The binder, an antibody Fv, covers a surface of helices and loops on a YkgJ family cysteine cluster protein from Streptosporangiaceae. Much of this surface is hydrophobic, with charged side chains scattered around it. Every structure and binding effect here is a prediction; nothing is measured.

Target: MTETQQGGPSSDGPAPVSRWAAVADAELATLYARIPQVACQGLCGPVDCTDDIGMGPRERQRLRQAGVAMPTREQAKQRAAAQGQGPCPALEEGRCSAYEVRPAICRIYSATEGMACPHGCPVIDSRPLSRAEAFALVDAAAAAGTSRTATSAAAFQHQLDSDVGRVVVHWQTRDQQIRRDRSRHTPPAS

Starting binder: VH: QVQLQQSGPGLVKPSQTLSLTCAISGDPIIFPFLRWNWIRQSPSRGLEWLGRIRYFQEWSNDYALSVKSRITINPDTSKNQFSLQLNSVTPEDTAVYYCARGIGHPNYHFDIWGQGTLVTVSS VL: DIQMTQSPSSLSASVGDRVTITCRASQTIYSALAWYQQKPGKAPKLLIYAASILQSGVPSRFSGSGSGTDFTLTISSLQPEDFATYYCQQYYYFYTFGQGTKVEIK

Predicted complex (target, then binder):
């Protein structure tokens, strides 16, 4: 059995692994295209990449297929408890050895407002994502391969655009309400 | 702009529970690159990290070994807040308590701090 | 736990002086080190992270160097607003702070 199929479509018996993986890969490709590229200069060290990162099931499988021995969530917790976070297994000479299959969380870090690469690597030919946009895309990556209503790349793109828009509006609305509530309950100036 | 505003009582009796709240504005508490921390400072022990929470698909907590048996940190996503509860306090828990945002992927430094709350534990 | 040892515990200096504060980790933390400034009654303020990267809004007279176990904070020309206590902090494995270095007016 290949890597864990948790989160893949499996309802009435074994779904073909290659079909679920193919759908997930197509969805990931669509959503990664929404993430601005970064002109990586290969300057990362263990402080920039550790083995304690979150990713969706297909993203983890793709890393393993690219030769990166990412620990399971359980193994990472055990390692952290015994000896702390280790460097990401994909970190080689300042750069990710599996760069082309990086999980969404690794892609958005230096491509999101307020989270610029600490080594000065710029975003290429695009604006950085807002934080709400970045959150929506990471959330969507975790669910890759589970869309039951999308029947084409174009249909998935429209669904993704709608979902991202909904998340952005939701966070804007909550932030406005939180700011109003804080101004009513702010302690007197000292 | 991101701000952290602390609230909670400044005097706690020994053996009781210390409770503080940190309210976040300008960031969603569930954003995956952020960690929400409690840190305290006393003359005898200096700055001491107590614990953190973070969200990625689910909540997770990490606590300093020194307080792990007594500490709980909880989020409240509807209010965009997180809390500290420290059980069975003694006068040695007297300190200024700070909440702080940890930022970075995968490593964290504390770039935004609350204003601090002096908590005195005495009878 | 990774122990962080600062030196000196305190120092006296005049405006315009070059000030150097050191921090040593009990094991390698690579470059996962931050420096903070704290004034009485205030929360710590981040100055430097990743050993050498200046936080936005921090004056260029502050600089950091080092990797592995030995780190240095330098203030190239001390200003009146720089009299404070300075802390190093590792963030490689959870978080541990140095005991602080108080910089006082001479």
């Amino acid at each position: 059995m290949t890597e864990t199929q948790q989160g893949g479509p499996s309802s009435d018996g074994p779904a073909p692994v290659s079909r679920w993986a193919a759908v997930a890969d197509a969805e990931l490709a669509t959503l990664y295209a929404r993430i601005p590229q970064v002109a990586c200069q290969g300057l990362c060290g263990p402080v920039d990449c550790t083995d304690d990162i979150g990713m969706g099931p297909r993203e983890r499988q793709r890393l393993r297929q690219a030769g990166v021995a990412m620990p399971t969530r359980e193994q990472a917790k055990q390692r952290a408890a015994a000896q702390g976070q280790g460097p990401c297994p994909a970190l080689e000479e300042g750069r990710c050895s599996a760069y082309e299959v990086r999980p969404a969380i690794c892609r958005i870090y230096s491509a999101t407002e307020g989270m610029a690469c600490p080594h000065g690597c710029p975003v290429i030919d695009s604006r950085p994502l807002s934080r709400a946009e970045a959150f929506a895309l990471v959330d969507a990556a975790a669910a890759a391969g589970t869309s039951r209503t999308a029947t084409s790349a174009a249909a998935f793109q429209h669904q993704l655009d709608s979902d991202v828009g909904r998340v952005v509006v939701h966070w804007q609305t909550r932030d406005q309400q939180i700011r109003r509530d804080r101004s009513r309950h702010t302690p007197p100036a000292s | 702009q991101v701000q952290l505003q602390q609230s909670g009582p400044g005097l706690v009796k020994p053996s009781q529970t210390l409770s503080l709240t940190c309210a976040i504005s300008g960031d969603p508490i569930i954003f995956p690159f952020l960690r929400w921390n409690w840190i305290r400072q006393s003359p005898s022990r200096g700055l001491e990290w107590l614990g953190r929470i973070r969200y990625f698909q689910e909540w997770s907590n990490d606590y300093a070994l020194s307080v792990k048996s007594r500490i709980t940190i909880n989020p409240d996503t509807s209010k965009n807040q997180f809390s500290l509860q420290l059980n069975s306090v003694t006068p040695e828990d007297t300190a200024v308590y700070y909440c702080a945002r940890g930022i970075g992927h995968p490593n964290y430094h504390f770039d935004i701090w609350g204003q601090g709350t002096l908590v005195t534990v005495s009878s | 736990d990774i122990q962080m040892t600062q030196s000196p515990s305190s120092l006296s200096a005049s405006v315009g002086d070059r000030v150097t504060i050191t921090c040593r980790a009990s094991q390698t933390i690579y470059s996962a080190l931050a420096w903070y400034q704290q004034k009485p009654g205030k929360a710590p303020k981040l100055l430097i992270y990743a050993a050498s990267i200046l936080q936005s809004g921090v004056p260029s007279r502050f600089s950091g160097s080092g990797s592995g176990t030995d780190f240095t904070l330098t203030i190239s020309s001390l200003q009146p607003e720089d009299f404070a206590t300075y802390y190093c902090q590792q963030y490689y494995y959870f978080y541990t702070f140095g005991q602080g270095t108080k910089v006082e007016i001479k």

Numbering is sequential along each chain. Each mutant is built on and compared with the incumbent, the best design so far.

## Mutant 1

Q: Y to F at light-chain position 30: good idea or bad idea for binding?

A: Neither, really. Predicted binding holds steady. Both rings at this CDR-L1 position only graze target V47, so the hydroxyl seems to add little. The starting design remains the incumbent.

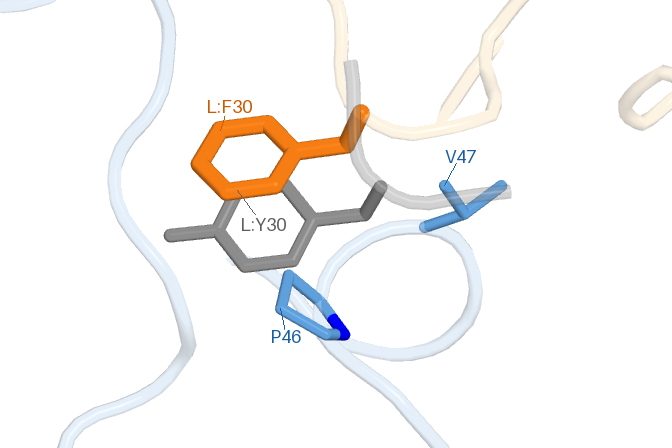
Y to F at light-chain position 30 near target P46 and V47, with the old side chain gray, the new one orange and the target's residues blue. Dashes in these pictures mark polar contacts in a single prediction; the text counts only contacts that most of the models share.

## Mutant 2

Q: Would P to Y at heavy-chain position 32 make binding worse or better?

A: Better, by prediction. The proline in CDR-H1 touches target I105, while tyrosine also reaches F135 and V138, probably covering more hydrophobic surface. Elsewhere, heavy-chain D62 gains a salt bridge to target K77. This mutant becomes the incumbent.

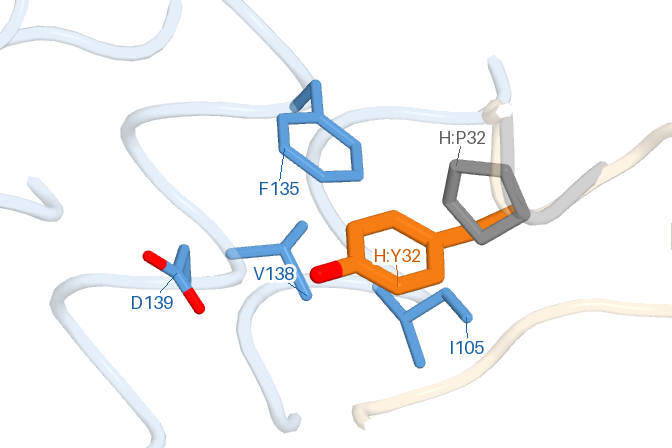
P to Y at heavy-chain position 32, with target I105, F135, V138 and D139.

## Mutant 3

Q: Is my colleague right that heavy-chain D to N at position 27, I to S at 30 and N to R at 61 together weaken binding?

A: Yes, predicted binding is far weaker. In the incumbent, heavy-chain D27 forms a salt bridge with target R131, heavy-chain I30 rests against target F135, and heavy-chain N61 brushes target K77. The mutant has no reliable pose to inspect. Lost charge pairing, lost hydrophobic contact or arginine approaching lysine could each contribute. The incumbent stays.

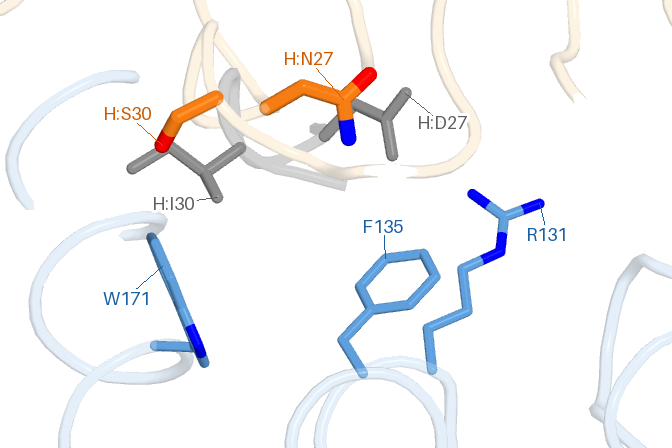
Heavy-chain D to N at position 27 and I to S at 30, with target R131, F135 and W171.

## Mutant 4

Q: Is F to L at light-chain position 94 a good idea or a bad one?

A: Neither; computed binding is about the same. This CDR-L3 position makes no lasting target contact with either side chain. Heavy-chain N107 gains a hydrogen bond to target Q85, without evident benefit. The incumbent stays.

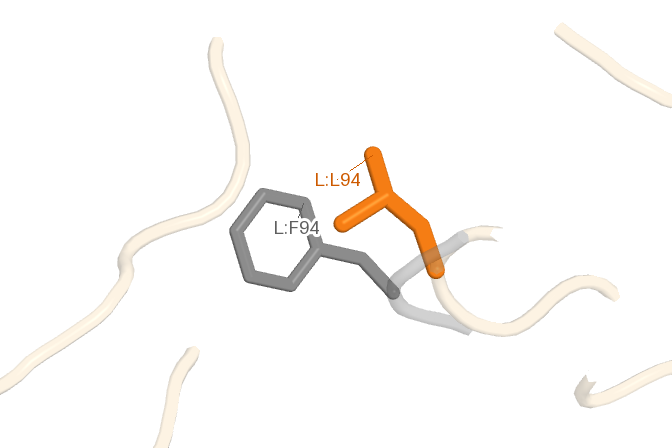
F to L at light-chain position 94, with no target residue close enough to draw.

## Mutant 5

Q: Hypothetically, would I to V at heavy-chain position 30 hurt or help?

A: Neither, in the prediction. Valine keeps isoleucine's contact with target F135, suggesting that a slightly smaller hydrophobic side chain suffices. The incumbent keeps its isoleucine.

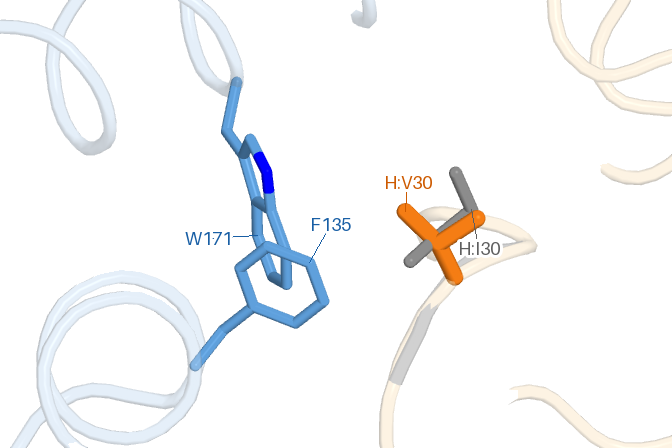
I to V at heavy-chain position 30, with target F135 and W171.

## Mutant 6

Q: My colleague expects poorer binding from heavy-chain P to V at position 28, F to T at 33 and N to L at 107. Do you agree?

A: Yes, modelled binding falls. Valine preserves the contact with target W171, and leucine adds target T50 to the existing V47 contact. Threonine keeps target I105 and M115 but loses I108 and Y109. The missing ring is a plausible cause, though this mutant cannot separate the changes. The incumbent stays.

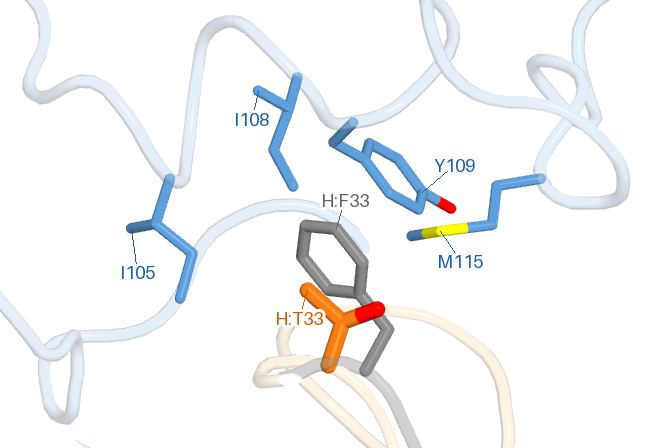
F to T at heavy-chain position 33, with target I105, I108, Y109 and M115.

## Mutant 7

Q: Heavy-chain H to F at position 105 and N to H at 107, plus light-chain F to L at 94: good idea or bad?

A: Good idea; predicted affinity rises. In CDR-H3, phenylalanine keeps histidine's contacts with target I53 and Y109, and its backbone hydrogen-bonds to Y109. The new histidine at 107 stays against target V47 and adds a hydrogen bond to its backbone.

Light-chain L94 makes no lasting contact and was neutral alone, so the gain probably comes from one or both heavy-chain changes. All three enter the new incumbent.

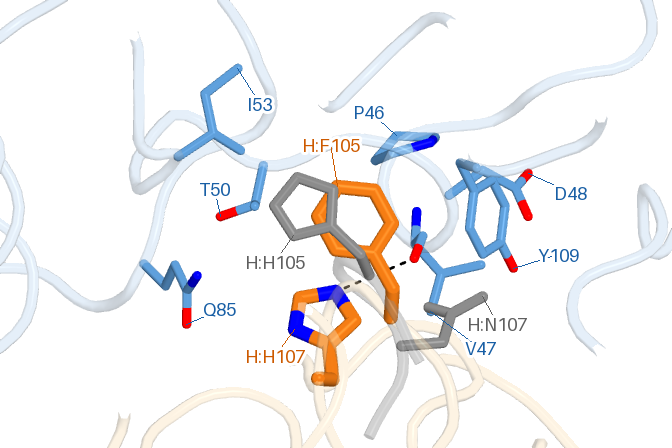
Heavy-chain H to F at position 105 and N to H at 107, with target V47, I53, Y109 and nearby residues.

## Mutant 8

Q: Would Y to S at light-chain position 91 leave binding worse or better?

A: Better, as computed. The CDR-L3 tyrosine has no stable target contact and serine only skims target Q85, so local contacts do not explain the gain. The pose shifts: heavy-chain P28 meets target F135, while heavy-chain Y32 leaves F135 and hydrogen-bonds to the target G54 backbone. Removing bulk may let the binder settle differently. This is the new incumbent.

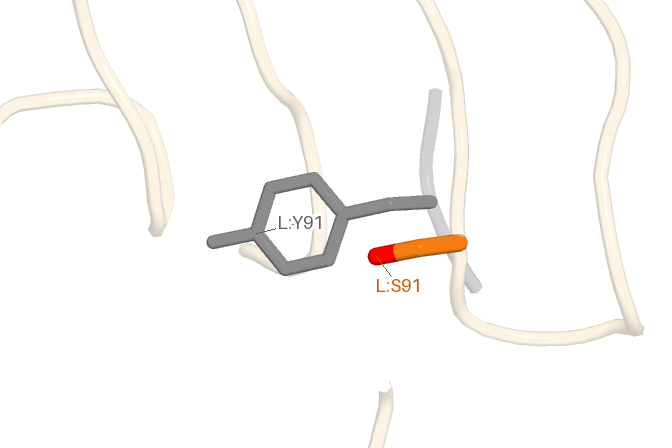
Y to S at light-chain position 91, with no target residue close enough to draw.

## Mutant 9

Q: Is it true, as my colleague thinks, that heavy-chain P to S at position 28, Y to L at 32 and F to H at 105 impair binding?

A: Yes, predicted binding drops sharply. In a shifted pose, serine keeps target W171 but loses F135. Leucine trades target G54 and I105 for F135 and V138, and lacks a hydroxyl for hydrogen bonding. Histidine holds target Y109 but loses I53 and I105. Any of these losses could matter, and the incumbent stays.

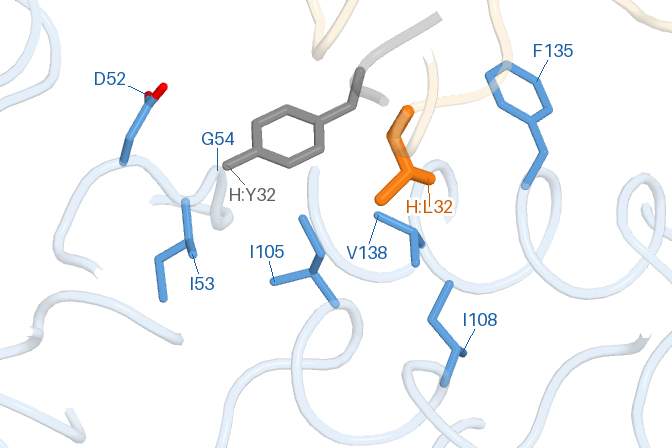
Y to L at heavy-chain position 32, with target G54, I105, F135, V138 and nearby residues.

## Mutant 10

Q: How about L to F at heavy-chain position 34: good idea or bad?

A: Bad idea; expected binding drops. Leucine scarcely reaches target R131, whereas phenylalanine lies against it. However, the pose moves, parting heavy-chain P28 from target F135 and heavy-chain Y32 from target G54. The added contact seems to cost more than it brings. The incumbent stays.

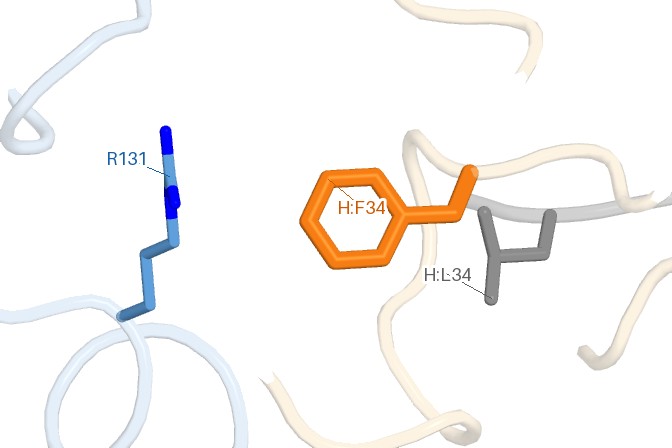
L to F at heavy-chain position 34, with target R131.

## Mutant 11

Q: Would F to H at heavy-chain position 31 make this a worse binder or a better one?

A: Far worse, by prediction. Histidine still touches target F135, but the pose shifts. Heavy-chain P28 and I30 both lose that residue, and P28 also leaves target W171. A more polar ring probably supports this hydrophobic cluster poorly. The incumbent stays.

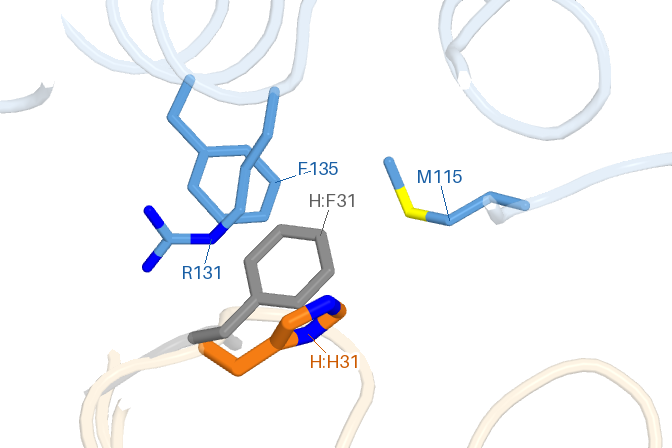
F to H at heavy-chain position 31, with target M115, R131 and F135 and the old binder laid onto the new pose.

## Mutant 12

Q: My colleague suspects that heavy-chain I to F at position 30 and F to V at 33, with light-chain Y to S at 93, weaken binding. Your opinion?

A: The prediction agrees, by a large margin. The pose shifts, though the new phenylalanine retains target F135. Valine keeps only target M115, losing I105, I108, Y109 and V138. Serine swaps contact with target Q83 for a hydrogen bond to the A80 backbone. Suspicion falls on position 33, without proof. The incumbent stays.

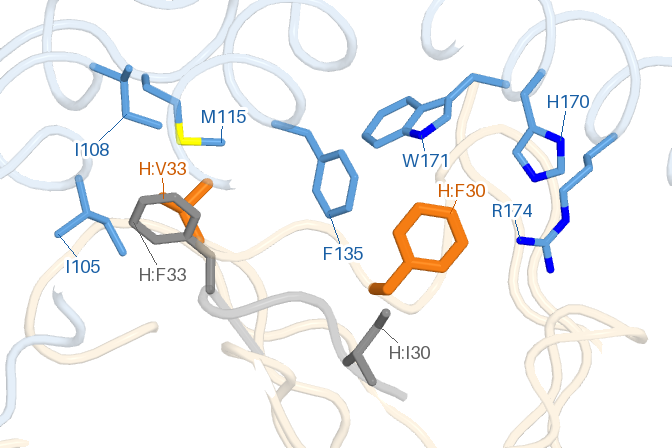
Heavy-chain F to V at position 33 and I to F at 30, with target I105, I108, M115, F135 and nearby residues.

## Mutant 13

Q: Heavy-chain Y to L at position 32, E to S at 58 and H to F at 107: good idea or bad?

A: Bad idea; computed affinity falls steeply. As the pose changes, leucine leaves target G54 and I105 for A134, F135 and V138. Phenylalanine touches target P46 but cannot make histidine's hydrogen bonds to V47 and Q85. Position 58 has no persistent contact either way. The lost hydrogen bonds may matter, but no change is isolated. The incumbent stays.

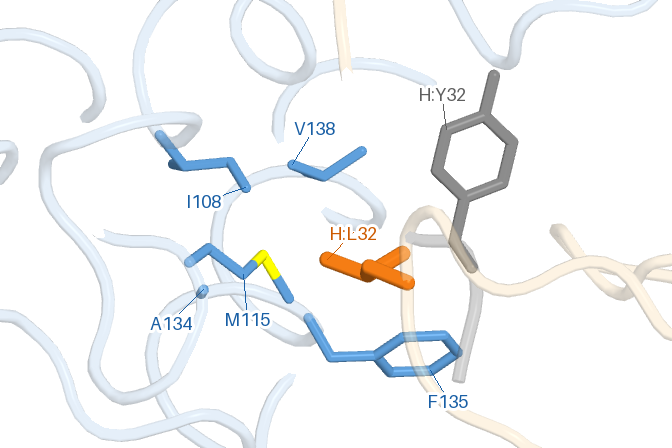
Y to L at heavy-chain position 32, with target I108, M115, A134, F135 and V138 and the old binder laid onto the new pose.

## Mutant 14

Q: Would F to L at heavy-chain position 33 make binding worse or better?

A: Worse, in the model. Leucine keeps target I108 and M115 but loses I105, Y109 and V138, and the pose shifts. Together with the threonine and valine mutants, this suggests that hydrophobicity is not enough without the ring's reach. The incumbent stays.

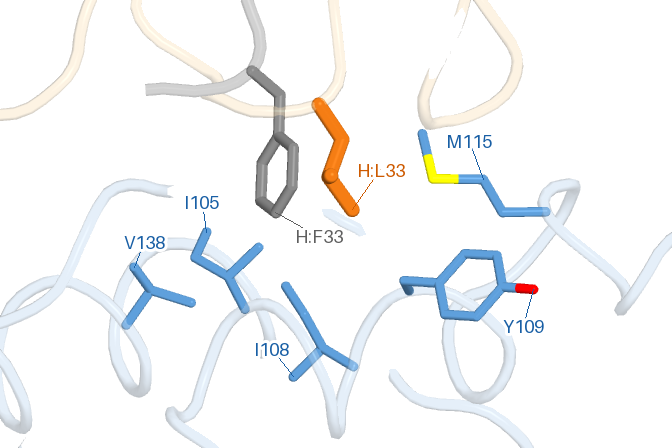
F to L at heavy-chain position 33, with target I105, I108, Y109, M115 and V138.

## The resulting design

Mutant 8 is the best overall, predicted to bind far better than the start and with a confidently modelled interface. It carries heavy-chain Y32, F105 and H107 and light-chain S91 and L94.

Final binder: VH: QVQLQQSGPGLVKPSQTLSLTCAISGDPIIFYFLRWNWIRQSPSRGLEWLGRIRYFQEWSNDYALSVKSRITINPDTSKNQFSLQLNSVTPEDTAVYYCARGIGFPHYHFDIWGQGTLVTVSS VL: DIQMTQSPSSLSASVGDRVTITCRASQTIYSALAWYQQKPGKAPKLLIYAASILQSGVPSRFSGSGSGTDFTLTISSLQPEDFATYYCQQSYYLYTFGQGTKVEIK

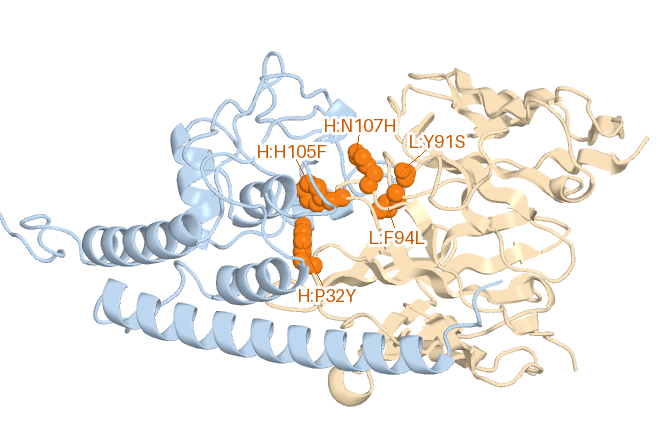
The whole final complex, with the target pale blue, the binder pale orange and side chains that differ from the start as orange spheres.

## What this target wants

The predictions favor aromatic side chains on the hydrophobic patch: heavy-chain F31 against target F135, heavy-chain Y32 against target I105 and G54, and heavy-chain F33 spanning target I105, I108, Y109, M115 and V138. Heavy-chain position 30 accepts isoleucine or valine.

They also favor heavy-chain F105 and H107 as a pair, a nonpolar ring by target I53 and Y109 and a hydrogen-bonding ring by target V47 and Q85. A small serine suits light-chain position 91, probably indirectly.

Heavy-chain D27 pairs with target R131, heavy-chain R52 and R54 pair with target D52, and heavy-chain F56 covers target G54, M55 and I105, though none is tested alone.

The predictions argue against histidine at heavy-chain position 31, smaller side chains at 33, phenylalanine at 34 and, less directly, leucine at 32.